# Side-chain swaps in a minibinder against RuvC

The target is the bacterial crossover junction endodeoxyribonuclease RuvC.

Target sequence: MRILGIDPGTGRTGWGVLDKNGGKERMVAYGCFETKANSELVERLELIYKRIGELIDEYKPDEVAVEDLFFATNAKTAMSVGQARGVVLLAGRHKKLPIYSYTPLQVKSAVTGYGKADKKQVELMVVRILGLKETPKPDDAADALAVALTHGSVNSRLKA

Starting binder: DELDEDGEALLASIETEEEVQELEAEYANKRRILIYKLEFLFELVIEAADAGDEEKYNDAADSFVNVYRRFQRLRRFYRKFLRFRRRFRARNQ

Predicted complex (target, then binder):
């Protein structure tokens, strides 16, 4: 099974692709795309939509995992993330893929076992679980891989 | 409880050697990840104790115990799996 994980944002959107076959997660690819800070909101949203569609066409994921909105951030950040997230959901829906959402708490717990883990702790566990030589850059890509790992954990046949 | 029921149903569903090998690989990967979580949580508990941070210590310790219980359930499943695999392979000798 191939999972596309997304860490949404209007300025920066992280993405990561994992294969989960034969009981092991394998990192396929990861990245981040940015929109210009001075561009109109609708143009930034359109670019996100286009880029997600391109990733789906290129990597052919079976399922999409997206980080859900949580009220721990300020109102400006929450609104921006919500808009980007909505576009990601629409792009996946238009490609007729199943889409799953995970809160930051769910991601932290699934990757580290500790719901109050900070971002660096989550990223270090992503490196260990995937057997990577270094933390993926930028941080948004590592966060997107964490979202994909969370979905893989939930979709496990062994419910330990 | 639920783990044991899910584990027995999973074993009962196995029909091929390929499924046996897949399940063993899934167990090995799950065990590996749980061990990574236990190592992380143990270090976090020690760090909180050294800092005198009682709230963080209690939260990390609770998380460690929870993951440890999951690890023990997985180990019990594996013992059942080994008995099942022996019988399964004896039938298909």
């Amino acid at each position: 099974m191939r999972i596309l994980g997304i860490d949404p944002g209007t300025g920066r959107t992280g993405w990561g692709v994992l294969d989960k076959n034969g009981g092991k997660e394998r990192m396929v690819a990861y990245g981040c795309f940015e929109t210009k800070a001075n561009s109109e909101l609708v143009e930034r949203l359109e670019l996100i939509y286009k880029r997600i569609g391109e990733l789906i066409d290129e990597y052919k994921p079976d399922e999409v995992a997206v980080e859900d909105l949580f009220f721990a951030t300020n109102a400006k950040t929450a609104m921006s993330v919500g808009q980007a997230r909505g576009v990601v959901l629409l792009a996946g829906r238009h490609k007729k893929l199943p889409i799953y959402s995970y809160t930051p708490l769910q991601v932290k717990s699934a990757v580290t076992g500790y719901g109050k883990a900070d971002k660096k702790q989550v990223e270090l566990m992503v490196v260990r679980i995937l057997g990577l030589k270094e933390t993926p850059k930028p941080d948004d890509a590592a966060d997107a891989l964490a979202v994909a790992l969370t979905h893989g954990s939930v979709n496990s046949r062994l419910k330990a | 409880d639920e783990l044991d029921e899910d584990g027995e149903a999973l074993l009962a569903s196995i029909e091929t050697e390929e499924e046996v090998q897949e399940l063993e690989a899934e167990y090995a990967n799950k065990r590996r990840i749980l061990i990574y979580k236990l190592e992380f949580l143990f270090e976090l508990v020690i760090e909180a104790a050294d800092a005198g941070d009682e709230e963080k210590y209690n939260d990390a310790a609770d998380s460690f115990v929870n993951v440890y219980r999951r690890f023990q359930r997985l180990r019990r499943f594996y013992r059942k799996f080994l008995r099942f695999r022996r019988r399964f392979r004896a039938r298909n000798q």

All structures and all changes in binding described here are computational predictions, and none has been confirmed by experiment.

## The second helix at RuvC's R128, and the binder's margins

Round 1 swaps Y36L in the binder's second helix, and the variant is predicted to bind much more tightly. Leucine rests against target R128 and I129, just as tyrosine does, while binder L41 gains a contact with target G113. Since position 36 keeps its partners, one inference is that a smaller aliphatic side chain fits this helical surface better than a bulky ring. The variant becomes the running best.

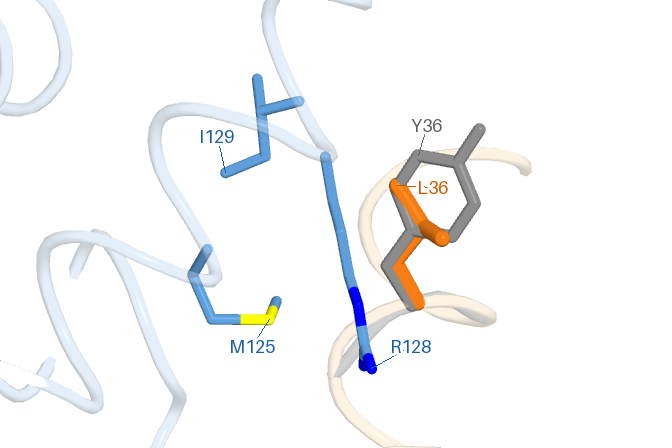
Y36L beside target M125, R128 and I129, with the old side chain in gray, the new one in orange and target residues in blue. The close-ups each come from a single predicted structure, whose polar contacts are dashed; the text counts only contacts that most of the models share.

Round 2 makes F64Y in the third helix, leaving predicted binding about the same. Neither ring has a lasting contact with RuvC, so the added hydroxyl has no evident partner there. Binder E26 loses its contact with target G23, and binder K30 its hydrogen bond to the backbone of target A160, at no apparent cost. The running best keeps F64.

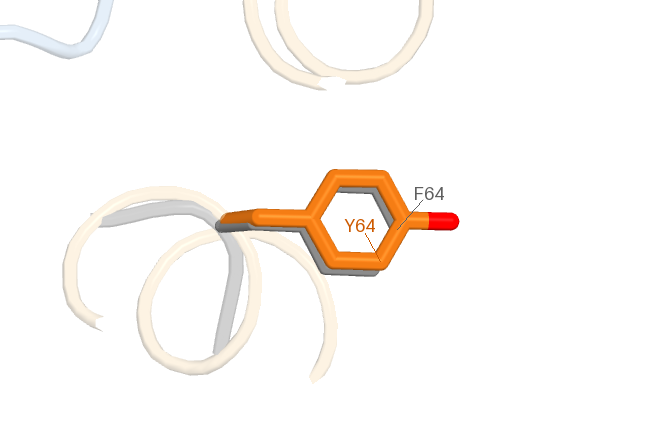
F64Y, with no target residue near enough to be drawn.

In round 3, D6Q in the first helix is predicted to strengthen binding. Aspartate has no stable target partner, and glutamine only grazes target K159. Elsewhere, binder L74 settles against target L158. These small differences do not clearly explain the gain. D6Q joins Y36L in the running best.

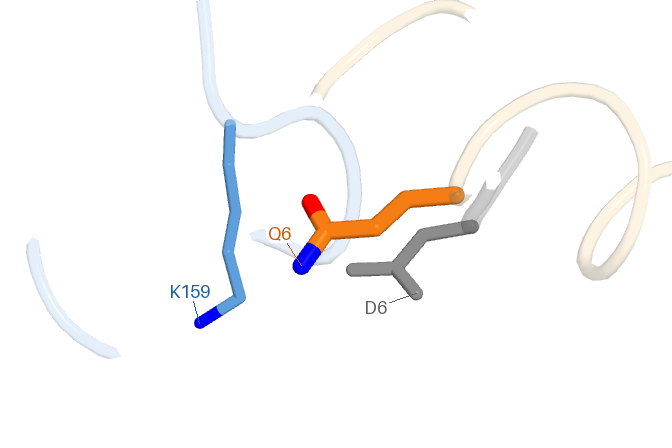
D6Q near target K159.

Round 4 tries L36I, with little effect on predicted binding. Isoleucine keeps the contact with target R128 but trades I129 for M125, which binder K37 now also touches. The two isomers seem to offer equally useful hydrophobic surfaces despite their different branching. L36 stays.

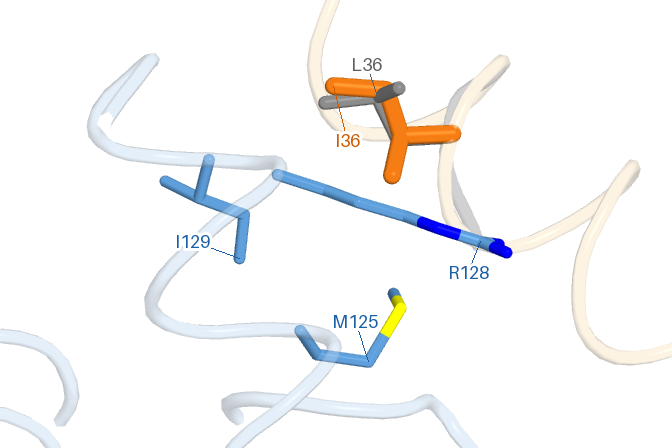
L36I alongside target M125, R128 and I129.

Round 5 introduces E43S in the second helix, and the binder is predicted to bind more weakly. Glutamate forms a salt bridge with target R128, whereas serine makes no lasting target contact. Serine has neither the charge nor the reach to pair with the arginine, which probably accounts for the loss. E43 is retained.

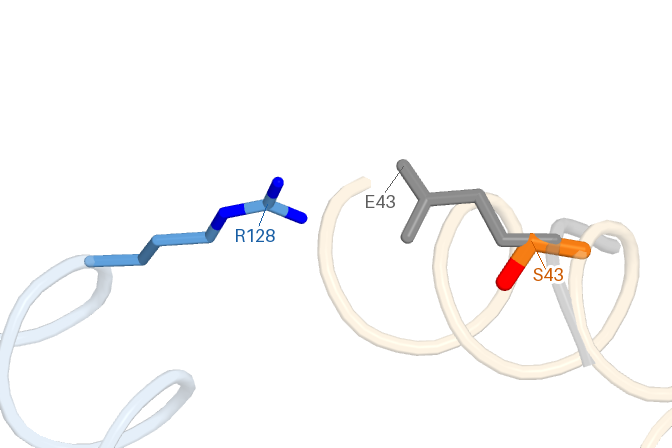
E43S near target R128.

Round 6 places F77Y in the third helix, and predicted binding is essentially unchanged. Phenylalanine lies against target L158, in RuvC's C-terminal loop, but tyrosine has no consistent partner. Binder L74 also leaves that leucine. Meanwhile binder E26 and Y27 gain contacts with it, and E26 with target R157, which may compensate. The swap is not carried forward.

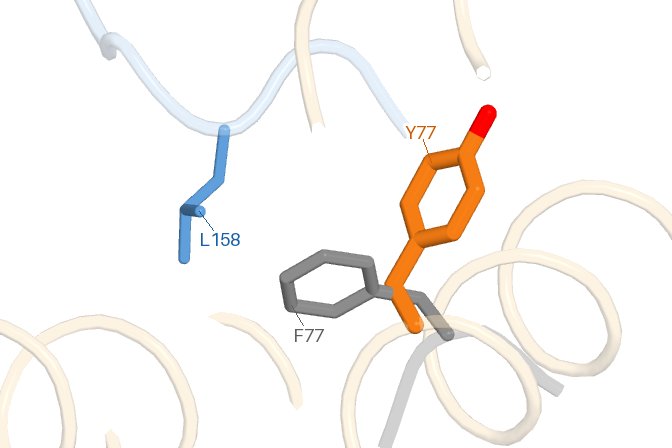
F77Y near target L158.

## The surface around RuvC's T112 and M125

Round 7 combines Y27M/K30M/F40V/E55R and is predicted to weaken binding greatly. Binder M27 sits more fully against target L158 than tyrosine does. Binder M30 still touches target L158 and A160 but lacks lysine's hydrogen bond to the L158 backbone. At position 40, phenylalanine spans target T112, Q121 and M125, whereas valine meets L124 and M125. E55R brings a positive charge close to target K116, where repulsion is plausible.

Elsewhere, binder E39 gains a salt bridge with target R128, but binder L41 and L74 lose packing contacts. Several of these changes could hurt, and the round cannot separate them. All four swaps are dropped.

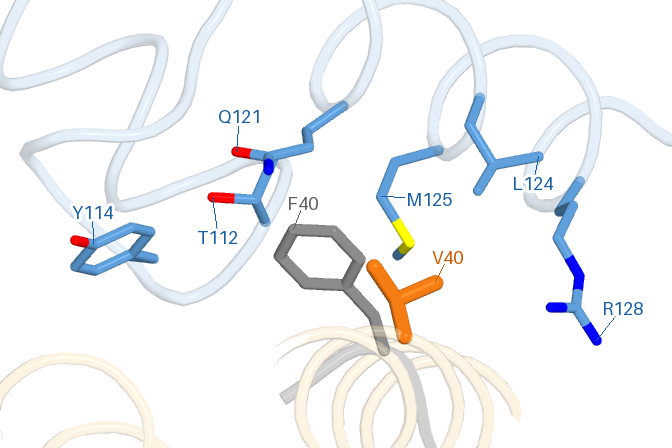
F40V among target T112, Y114, Q121, L124, M125 and R128.

Round 8 tests F40I alone, which is predicted to weaken binding. Isoleucine keeps target Q121 and M125 but no longer reaches T112, and binder D59 loses its packing against target K116. New contacts from binder L36 to target M125 and from binder L44 to target Q121 do not make up the difference. Hydrophobicity alone seems insufficient at a site that a broad ring can span. F40 stays.

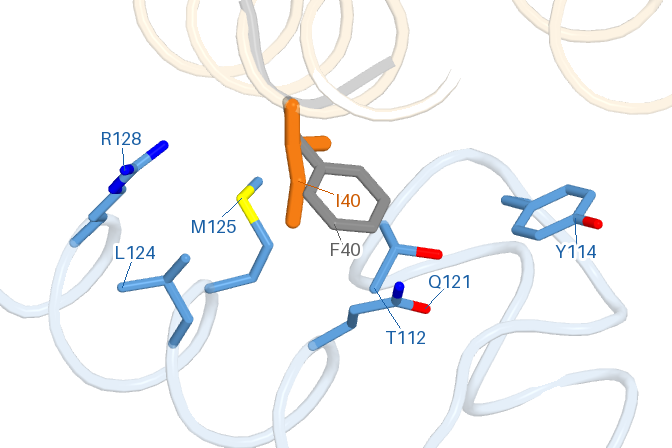
F40I among target T112, Y114, Q121, L124, M125 and R128.

With K37Q/V45I/F77Q/K80R, the round 9 variant is predicted to bind more tightly. Binder K37 hydrogen-bonds to the backbone of target A110 and leans on T112. Glutamine keeps both interactions, adding a bond to the backbone of target V111 and a contact with G113. F77Q exchanges packing against target L158 for a hydrogen bond to the K159 backbone. Binder E26 and Y27 move onto target L158 as binder L74 leaves it, while positions 45 and 80 have no stable target contacts before or after.

Glutamine's amide can both donate and accept hydrogen bonds, which suits exposed backbone, but no single swap can be credited. All four enter the running best.

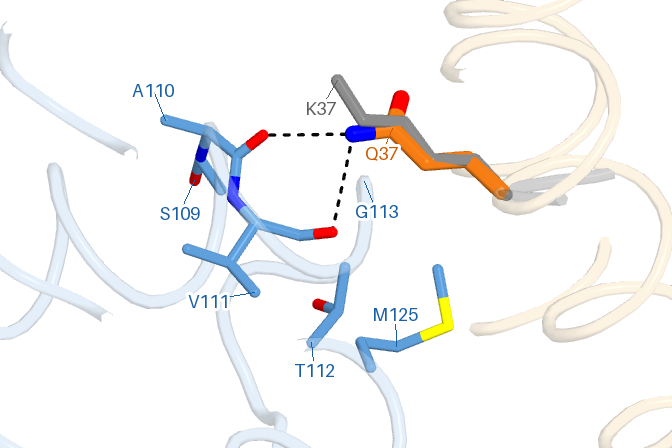
K37Q beside target S109 through G113 and M125.

Round 10 applies L36I to this running best, and predicted binding hardly moves. Isoleucine retains target R128 and I129 and adds M125, while binder Q37 gains target M125 and loses G113. As in round 4, either isomer appears adequate, and an extra neighbor need not bring a benefit. L36 is kept.

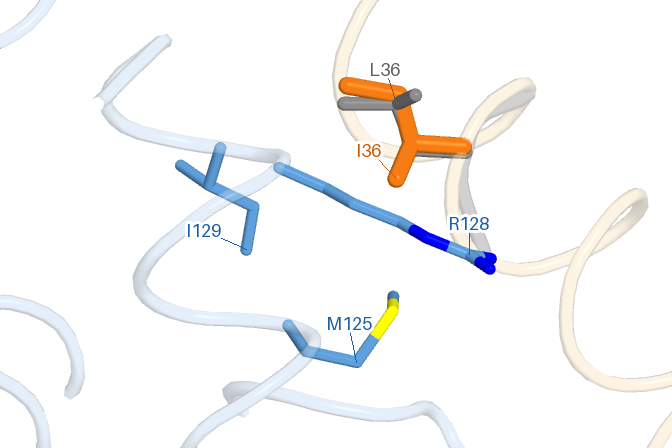
L36I with target M125, R128 and I129.

## RuvC's C-terminal loop and the region around Y114

In round 11, E26Y in the second helix is predicted to weaken binding. Glutamate lies along target R157 and L158 and forms a salt bridge with the arginine. Tyrosine, uncharged and bulkier, only brushes target G22 and L158. Binder Y27 also loses its packing against target L158, and binder R70 its hold on target A160, suggesting that the charge pair helps position the whole loop. E26 remains.

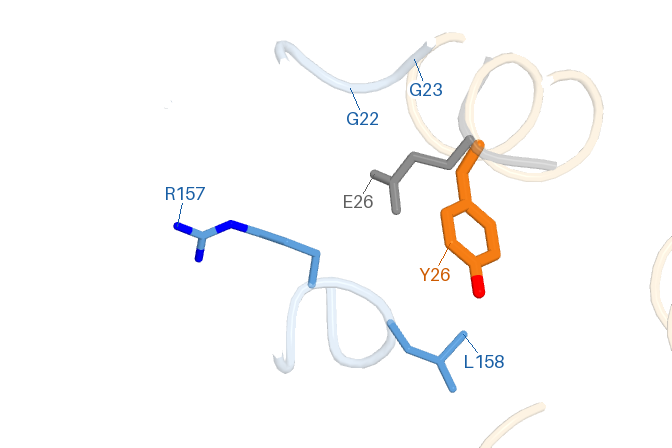
E26Y near target G22, G23, R157 and L158.

Round 12 makes F40V on its own, giving a variant predicted to bind more weakly. In the running best, the ring touches target T112, Y114, Q121 and M125, whereas valine reaches only M125. Binder L36 and L44 pick up the same contacts as in round 8, again without making good the loss. F40V therefore probably contributes to the round 7 result, although the backgrounds differ. The swap is discarded.

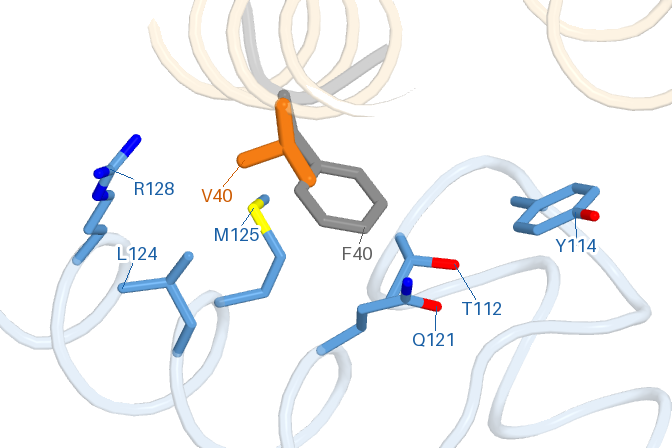
F40V with target T112, Y114, Q121, L124, M125 and R128.

Round 13 alters the third helix with K56A/A60W/S63Q/R70L, a set predicted to weaken binding. K56A removes only a glancing contact with target Y114. Binder W60 packs against that tyrosine and hydrogen-bonds to it, where alanine scarcely reaches, and binder D59 does likewise. Binder Q63 touches it as serine does. However, binder F40 and L44 lose their contacts with it, and R70L removes a hydrogen bond to the backbone of target A160 along with most of the packing there.

The new contacts may simply displace useful ones, and the loss at the C-terminus may add to the cost. None of these swaps is tested alone, and none is kept.

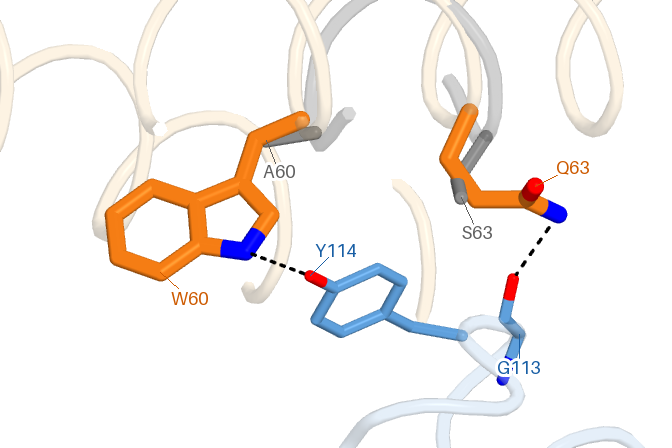
S63Q and A60W beside target G113 and Y114.

Round 14 brings together E26Q/L36M/L41N/D59W, and the variant is predicted to bind far more weakly. E26Q removes the salt bridge to target R157, leaving contact with L158. D59W removes the bridge to target K116, though tryptophan still lies against that lysine. L41N trades packing against target Y114 for a hydrogen bond to the T112 backbone, while binder M36 keeps leucine's partners. Losing both charge pairs is a plausible cause, but the individual effects are unresolved. The running best stands.

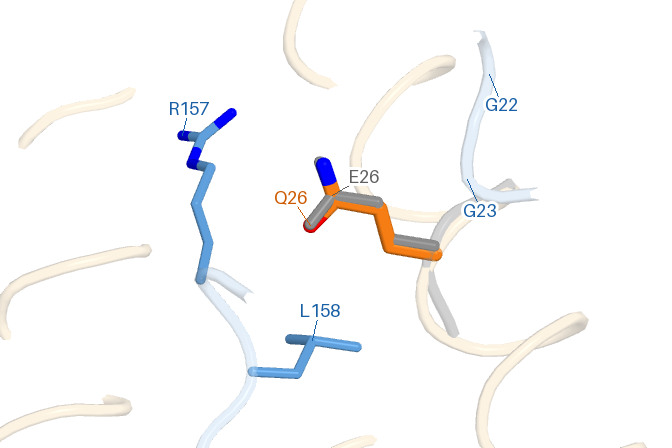
E26Q near target G22, G23, R157 and L158.

Round 15 swaps F40S, which is predicted to weaken binding sharply. Serine gives up the ring's packing across target T112, Y114, Q121 and M125, and merely skims M125 and R128. Binder L44 gains target Q121 and binder D59 gains target Y114, without rescuing the variant. Isoleucine and valine preserve some nonpolar contact, which may explain why they cost less than small, polar serine. F40 is retained.

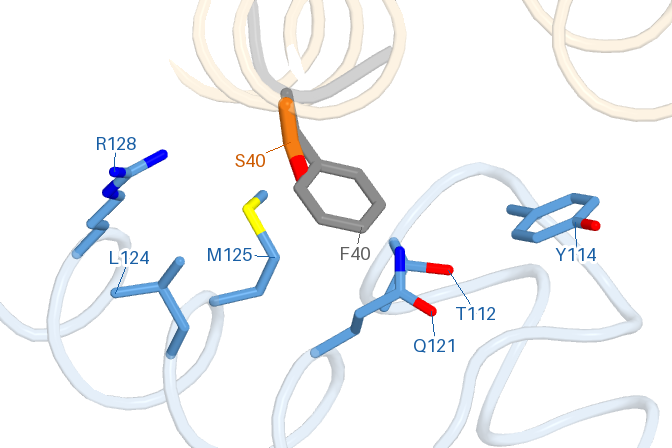
F40S among target T112, Y114, Q121, L124, M125 and R128.

## The first helix beside RuvC's C-terminal loop

Round 16 tries L10I and leaves predicted binding much as it is. Both side chains rest against target R157, so this contact appears indifferent to branching. The running best keeps L10.

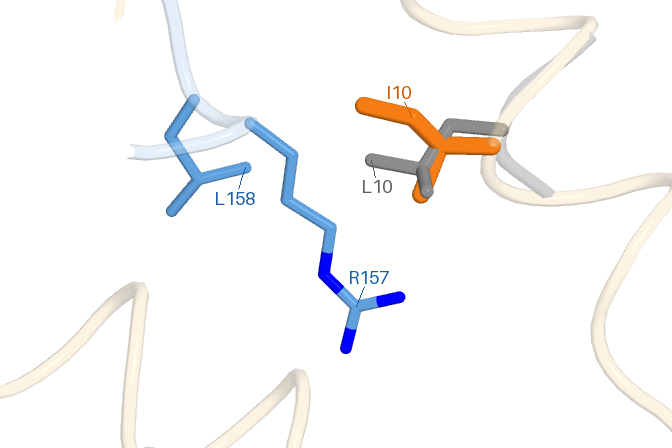
L10I beside target R157 and L158.

In round 17, L3D makes no appreciable difference to predicted binding. Leucine touches target K159, whereas aspartate forms no lasting contact despite its complementary charge. The leucine contact seems dispensable, and placing an acid near a lysine does not guarantee a salt bridge. L3 stays.

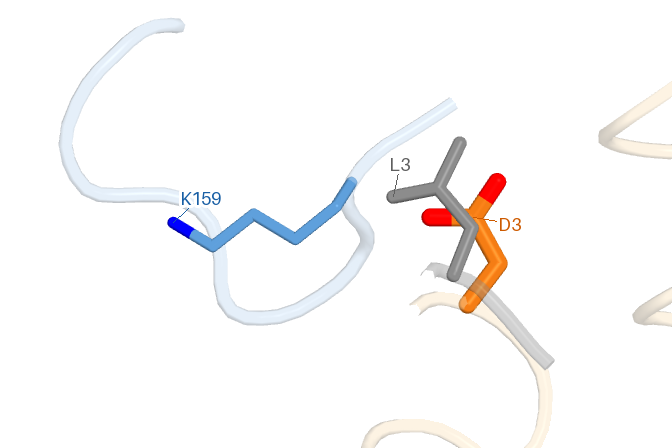
L3D near target K159.

## The whole interface

The best design overall comes from round 9 and carries D6Q/Y36L/K37Q/V45I/F77Q/K80R. It is predicted to bind much more tightly than the starting binder.

Final binder: DELDEQGEALLASIETEEEVQELEAEYANKRRILILQLEFLFELIIEAADAGDEEKYNDAADSFVNVYRRFQRLRRQYRRFLRFRRRFRARNQ

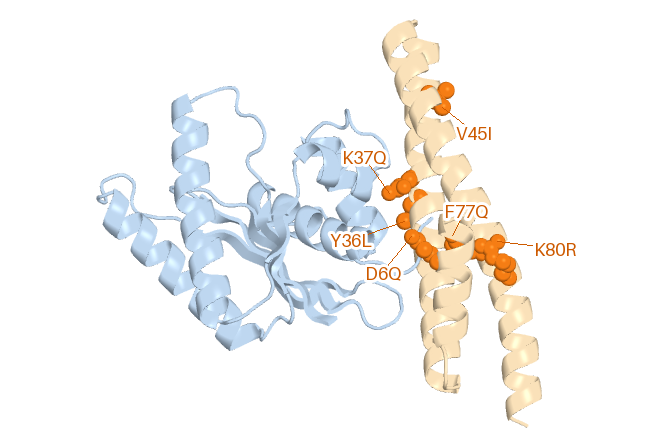
The final complex, with RuvC in pale blue, the binder in pale orange and side chains that differ from the start as orange spheres.

The predictions favor an interface centered on the binder's second helix, with hydrophobic side chains sized to their sites. Position 40 prefers phenylalanine, spanning target T112, Y114, Q121 and M125, over every smaller residue tried. Position 36, against target R128 and I129, prefers leucine or isoleucine to tyrosine.

Around this center, they favor acidic residues facing RuvC's basic ones: binder E43 with target R128, binder E26 with target R157 and, less certainly, binder D59 with target K116. Glutamines at positions 37 and 77 bond to target backbone, although their support comes only from a combined swap. Glutamine is also favored over aspartate at position 6, for unclear reasons.

The changes to avoid are shrinking F40, returning tyrosine to position 36 and removing the acids at 26 or 43. Combined swaps also caution against a positive charge beside target K116, and against losing the hydrogen bonds from binder K30 and R70 to RuvC's C-terminal backbone. Binder positions 3, 10 and 64 tolerate the swaps tried, with no predicted gain.